# Stepwise replacements in a nanobody against a Campylobacter concisus protein

The target is a DUF6908 domain-containing protein from Campylobacter concisus.

Target sequence: MKVLDKEAEAIFRKLLELLGRREHLKIDNSNGVFKPLSIQKLDKNRIALTHYGELNGDLMADPDMEFEIGEDYIKPLTYQNDYMGYFTDNPDAEFANMWLRNIKEQQKL

Starting nanobody, numbered sequentially along the chain: EVQLVESGGGLVQAGESLRLSCAASGSITVAGSAGWYRQPPGKQREGVAAISSYNLAGYAESVKGRFAISKANAKNTVYLQMNSLRPEDTAVYYCKVRKEEIYYWGQGTQVTVSS

Structure prediction before any mutation:
């Protein structure tokens, strides 16, 4: 069972602070230079982070990852890429760590 | 207004099959991305399958080769064919459909697999 490393978890917890009590938030601190980040609360302890592209008018997850939010951990649960038609319930935690570091840079967190 | 209605659940024996349906209505269509999730007794909801707007499908490891997701855009319905069912497949099954950047869920349909 792999969870986010400490730096990635800290980034995620800042995203949760920004989300607050909302069910969904779209973050774009780069004024469109980088893809906005979509954050959606799916359940009490389940959050989706998504970068969306667009293909022929359809929103395309690239990627969408869902996470379990624990008191002392955050665990990647799924990975989905709509361009590849790919879904797994055994996501790569190292990818999630790197993706969150990229999000921090892109959105000046 | 958005409504998703799952159906097709029930009680079956291990090794049998079921086909779940999720009919979307209102302002939502299944033309985009859709998926199936399940919540086993006493556990958190888990992903089962997803299908893209181009009908490319992916599956959780535990159901690969046994389950098949599909959709019929003309009927605004997404399906889950579940074959070779096992007791550990017992759960409430939910469909998930996306409109814009928001996911919507149905109320769920119970699937119970006895030995």
């Amino acid at each position: 069972m792999k969870v986010l490393d400490k730096e990635a978890e800290a980034i995620f917890r800042k995203l949760l602070e920004l989300l607050g009590r909302r069910e969904h938030l779209k973050i774009d601190n780069s004024n469109g230079v980088f893809k906005p980040l979509s954050i959606q609360k799916l359940d009490k302890n389940r959050i989706a982070l998504t970068h969306y592209g667009e293909l022929n008018g359809d929103l395309m997850a690239d990627p969408d990852m869902e996470f379990e939010i624990g008191e002392d951990y955050i665990k990647p649960l799924t990975y989905q890429n709509d361009y590849m038609g790919y879904f797994t319930d055994n996501p790569d935690a190292e990818f999630a760590n790197m993706w969150l570091r990229n999000i921090k840079e892109q959105q000046k967190l | 207004e958005v409504q998703l209605v799952e159906s097709g659940g029930g009680l079956v024996q291990a090794g049998e099959s079921l086909r779940l349906s999720c009919a979307a209505s209102g302002s939502i269509t299944v033309a985009g991305s859709a998926g199936w999730y399940r919540q086993p007794p006493g556990k958190q909801r888990e992903g089962v399958a997803a299908i893209s707007s181009y009908n490319l499908a992916g599956y959780a490891e535990s159901v690969k080769g046994r389950f098949a997701i599909s959709k019929a855009n003309a009927k605004n319905t997404v399906y889950l064919q579940m074959n070779s069912l096992r007791p550990e497949d017992t759960a409430v099954y939910y469909c998930k459909v996306r409109k814009e950047e928001i996911y919507y869920w149905g109320q769920g349909t119970q699937v119970t697999v006895s030995s």

All structures and binding outcomes here are computed, and none has been checked by experiment.

## 1. E101W

Bottom line on E101W: much poorer predicted binding than the baseline, the best design so far. In CDR3, E101 forms a salt bridge with the target's K26, hydrogen-bonds to its S38 and rests against its Y52. Tryptophan is bulky and uncharged, which probably suits this polar site badly, and the variant has no reliable modelled pose. The starting design remains the baseline.

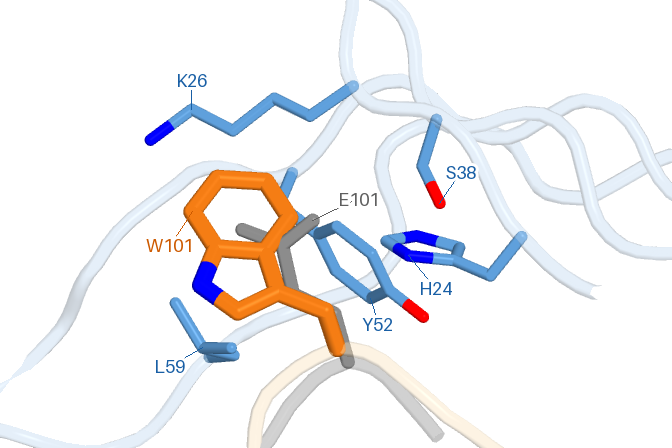
E101W beside target K26, S38 and Y52, with the old side chain gray, the new one orange and target residues blue. Here and below, any dashes link polar atoms that lie close in one sampled model; the description keeps to bonds found in a majority of the models.

## 2. A50F

Set against the baseline, the A50F variant is predicted to bind about equally well. A50 in CDR2 touches the target's F87, while phenylalanine also reaches its Q80, D82 and G85. The ring fits, but more contact brings no clear benefit, so alanine stays.

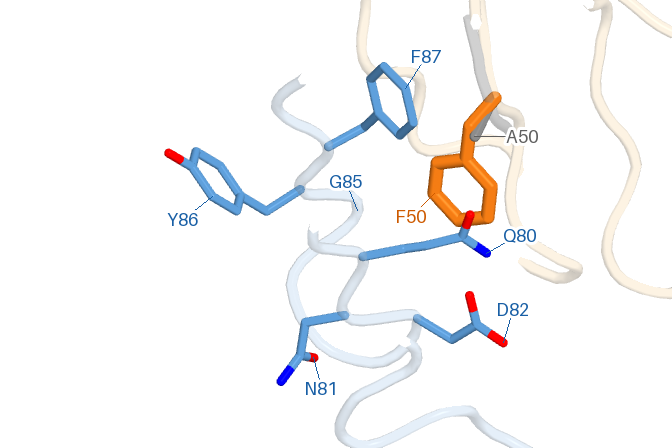
A50F with target Q80, D82, G85 and F87.

## 3. Y59F

When Y59F enters the baseline, predicted binding is essentially unchanged. Either ring at this CDR2 position only grazes the target's F87, suggesting that the tyrosine hydroxyl matters little. The replacement is not kept.

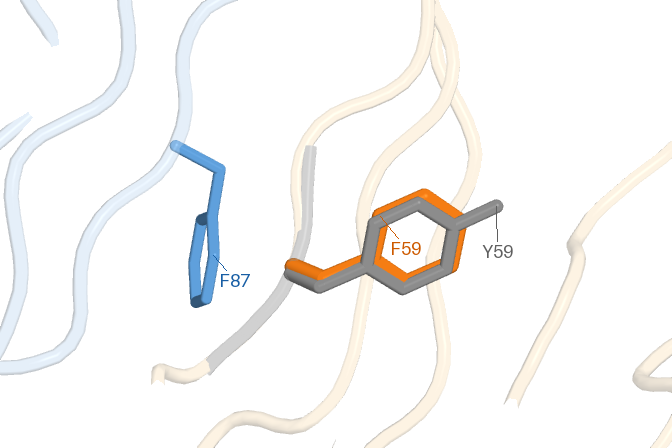
Y59F near target F87.

## 4. S33K and S52K

For S33K with S52K, the prediction is much weaker binding. S33 in CDR1 hydrogen-bonds to the target's Q80, and S52 in CDR2 lies against its D82. Lysines might seem good partners for an acidic surface, yet no dependable pose emerges. Crowding is possible, but neither replacement can be blamed individually, and both are dropped.

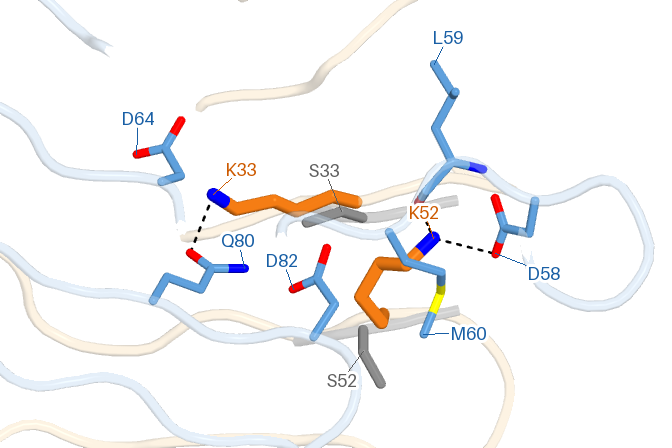
S33K and S52K among target D58, D64, Q80 and D82.

## 5. L56N and E101I

The change is L56N plus E101I, and the predicted hold on the target is far looser. L56 in CDR2 packs against the target's G85, and isoleucine cannot reproduce E101's salt bridge to target K26. The model finds no convincing placement. This agrees with step 1 in suggesting that glutamate matters, although L56N may contribute. Neither is kept.

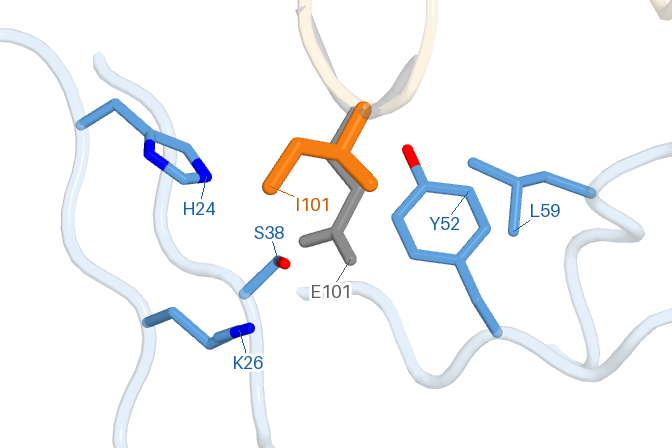
E101I with target K26, S38 and Y52.

## 6. R98M

Bottom line on R98M: poorer predicted binding. R98 in CDR3 packs against the target's Y52, hydrogen-bonds to its L59 backbone and forms a salt bridge with its D82. Methionine offers length without the charged, hydrogen-bonding tip, which may be why the pose becomes uncertain. Arginine stays.

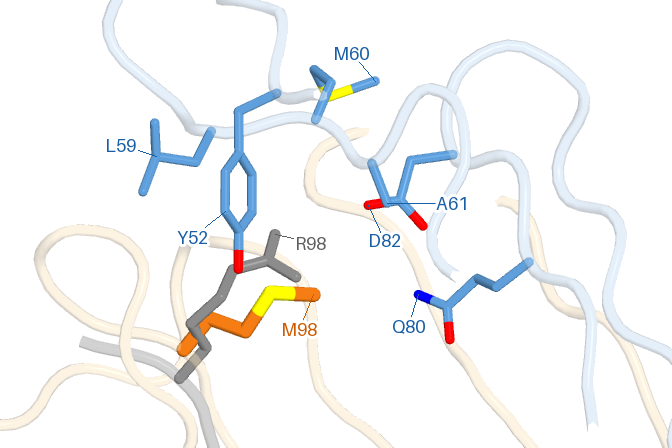
R98M with target Y52, L59 and D82.

## 7. I102L

The I102L variant and the baseline are expected to bind about the same. Both side chains at this CDR3 position lean on the target's H24, so the location of the branch seems unimportant. The baseline keeps isoleucine.

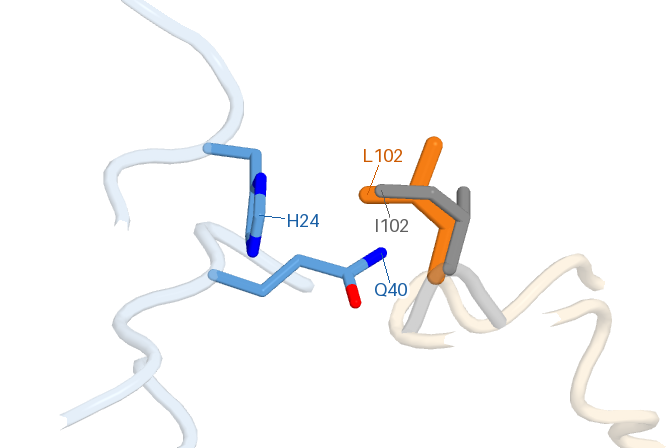
I102L near target H24 and Q40.

## 8. Y103L

With Y103L introduced, predicted binding improves. Y103 in CDR3 packs against the target's Q40 and L42 and hydrogen-bonds to its D64. Leucine retains the L42 contact and a backbone hydrogen bond to Q40, but leaves D64 free.

The binder's R98 now pairs with target D64 and hydrogen-bonds to Y52, giving up D82 and the L59 backbone. The binder's S33 moves its hydrogen bond from target Q80 to D82. The smaller side chain may help by allowing this exchange of partners. Y103L joins the baseline.

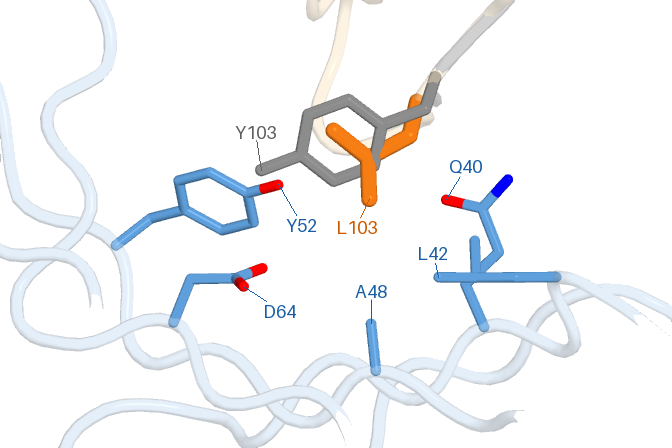
Y103L with target Q40, L42 and D64.

## 9. S33R and R98Y

The call for S33R with R98Y is weaker predicted binding. R33 forms salt bridges with the target's D64 and D82 and hydrogen-bonds to its Y52, taking over partners of the binder's R98. Y98 only brushes target Y52 and D64. Relocating the arginine apparently fails to compensate, though the two effects cannot be separated. Both are discarded.

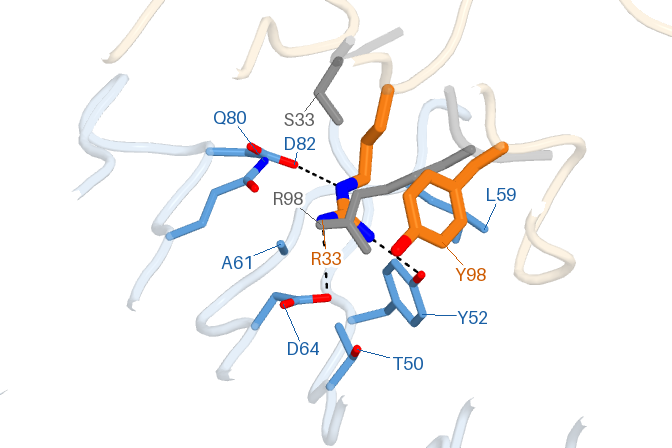
S33R and R98Y with target Y52, D64 and D82.

## 10. Y59R

Changing the baseline by Y59R makes the predicted grip much looser. Like tyrosine, arginine hardly meets the target's F87, so direct contacts do not explain the drop. Elsewhere, the binder's S33 loses its bond to target D82, and R98 its packing on target D64. Since phenylalanine is tolerated, a ring here may support the nanobody's own structure. Tyrosine stays.

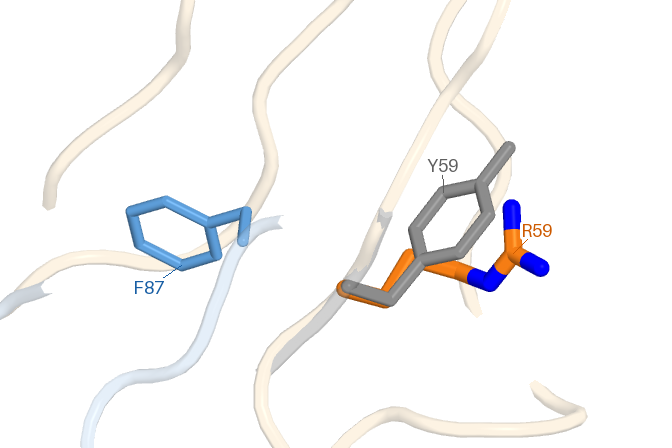
Y59R near target F87.

## 11. S52N

Bottom line on S52N: greatly improved predicted binding. Serine merely rests against the target's D82. Asparagine keeps that contact, hydrogen-bonds to the D82 backbone and reaches target G85. A short amide seems well matched to this loop's exposed backbone. The binder's E101 also gains a hydrogen bond to target S38, while L56 loses touch with target G85. S52N is carried forward.

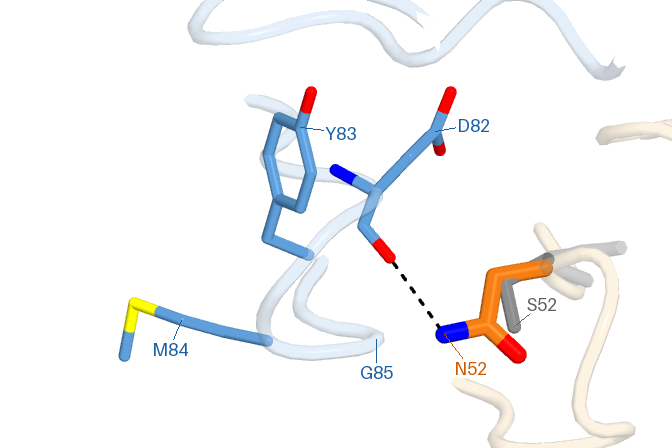
S52N beside target D82, Y83, M84 and G85.

## 12. G32R and S33G

Compared with the baseline, the variant carrying G32R and S33G is predicted to bind far more weakly. In CDR1, R32 makes a salt bridge with the target's D58, which glycine scarcely reached. G33, however, loses serine's hydrogen bond to target D82. That loss or an altered loop shape could outweigh the new charge pair. Neither replacement is retained.

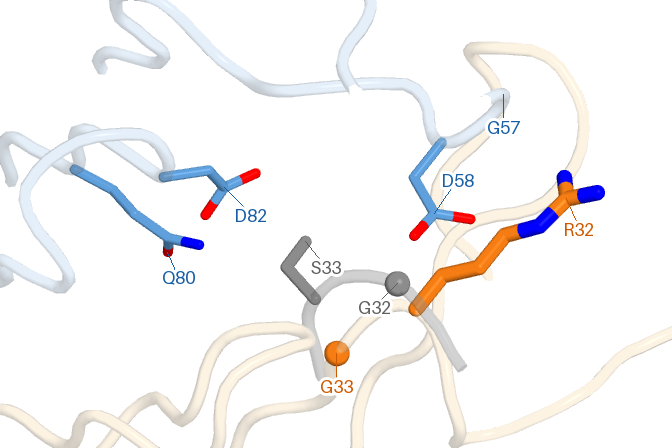
G32R and S33G with target D58, Q80 and D82.

## 13. G58H

Putting G58H into the baseline sharply weakens predicted binding. G58 in CDR2 sits at the edge of contact with the target's G85 and F87, and with histidine there is no trustworthy pose. The site may lack room for a ring, or the backbone may need glycine's flexibility. Glycine stays.

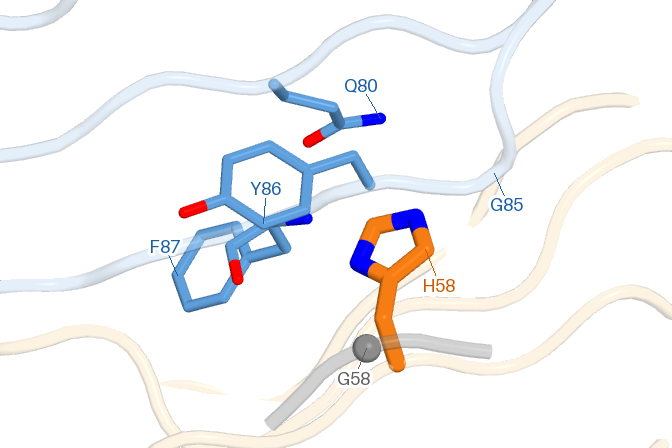
G58H near target G85, Y86 and F87.

## 14. L103Y

For L103Y, the verdict is weaker predicted binding. Tyrosine reclaims the target's D64, the binder's S33 returns from target D82 to Q80, and R98 loses its hydrogen bond to target Y52. This partly reverses the rearrangement of step 8, supporting the idea that tyrosine's extra contacts come at its neighbours' expense. Leucine remains.

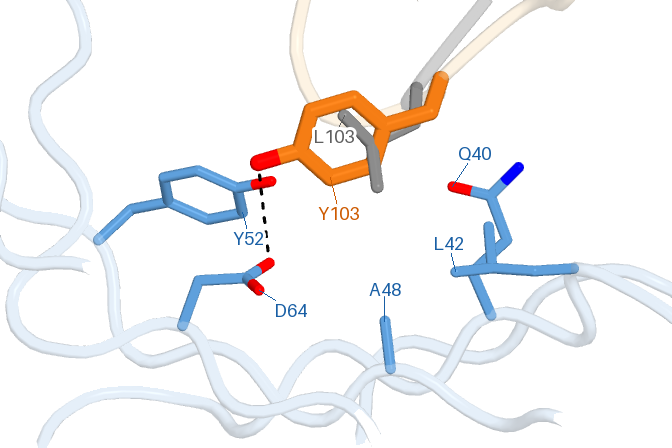
L103Y with target Q40, L42 and D64.

## 15. G58N and Y59W

The change is G58N plus Y59W, and the modelled hold is much looser. N58 hydrogen-bonds to the target's G85 backbone and packs against its Y86 and F87, while W59 remains marginal to the interface. These added contacts do not account for the result. A need for glycine at binder position 58 would fit step 13, but tryptophan could also be responsible. Both are dropped.

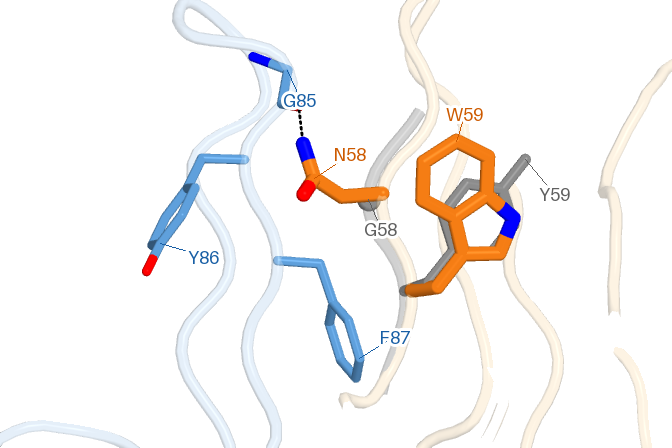
G58N and Y59W with target G85, Y86 and F87.

## 16. I28V and S53R

Bottom line on I28V with S53R: improved predicted binding. Position 28 in CDR1 makes no lasting target contact before or after. In CDR2, S53 simply touches the target's D58, whereas arginine forms a salt bridge with it and lays its long chain against target L55 and M60. The gain comes despite the binder's K96 losing its salt bridge to target E66. S53R is the likelier cause, but it is not tested alone. Both enter the baseline.

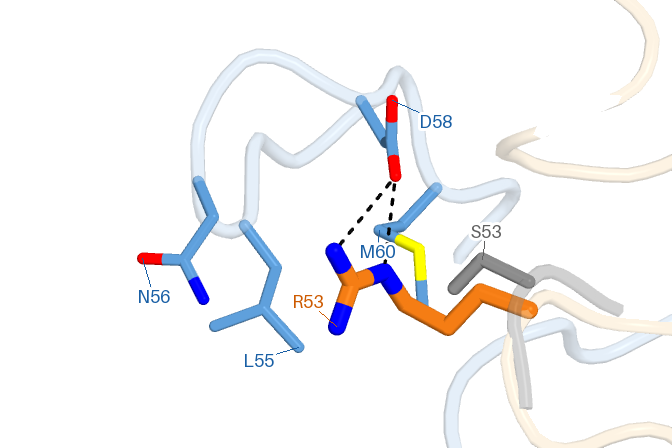
S53R with target L55, D58 and M60.

## 17. K99I

Next to the baseline, the K99I variant is expected to bind much more weakly. K99 in CDR3 only skims the target's L59, and isoleucine makes no stable contact, so the effect is probably indirect. The binder's S33 loses its bond to target D82 and N52 its packing on target G85, perhaps because the branched side chain reshapes CDR3. Lysine stays.

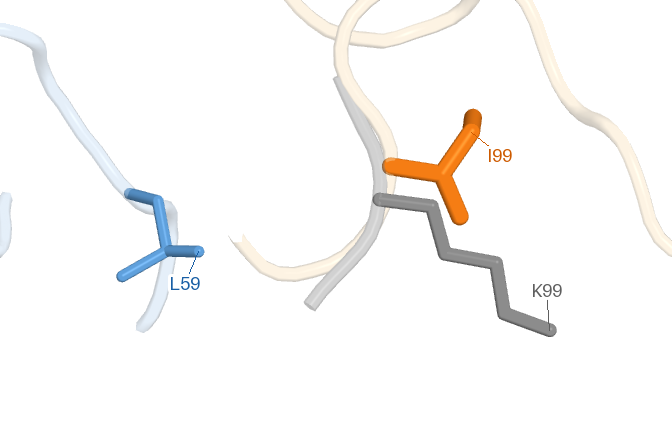
K99I near target L59.

## What the predictions favor

The best design comes from step 16 and carries I28V, S52N, S53R and Y103L. It has a confidently modelled interface and is predicted to bind far better than the start.

Final sequence: EVQLVESGGGLVQAGESLRLSCAASGSVTVAGSAGWYRQPPGKQREGVAAINRYNLAGYAESVKGRFAISKANAKNTVYLQMNSLRPEDTAVYYCKVRKEEILYWGQGTQVTVSS

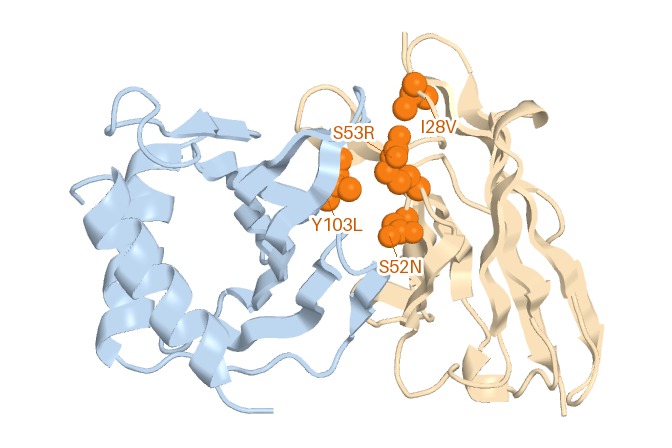
The final complex, with the target pale blue, the binder pale orange and side chains that differ from the start as orange spheres.

The predictions favor charges placed to meet specific partners: the binder's E101 at target K26, R98 at target D64 and Y52, and probably R53 at target D58. Around the target's D82, they favor short polar side chains, with asparagine at binder position 52 and, less certainly, serine at 33. At binder position 103, leucine covers target L42 while leaving D64 available to R98. Framework contacts persist from the start, including the binder's Y37 with target E66 and the backbone of R45 with target R46, although no step tests them.

Binder positions 50 and 102 tolerate the hydrophobic alternatives tried, without a predicted gain. The models argue against hydrophobic replacements for the binder's R98 and E101, and against adding positive charge merely because target acids are nearby. They also favor keeping the binder's G58, K99 and a tyrosine or phenylalanine at 59, even though these residues hardly contact the target.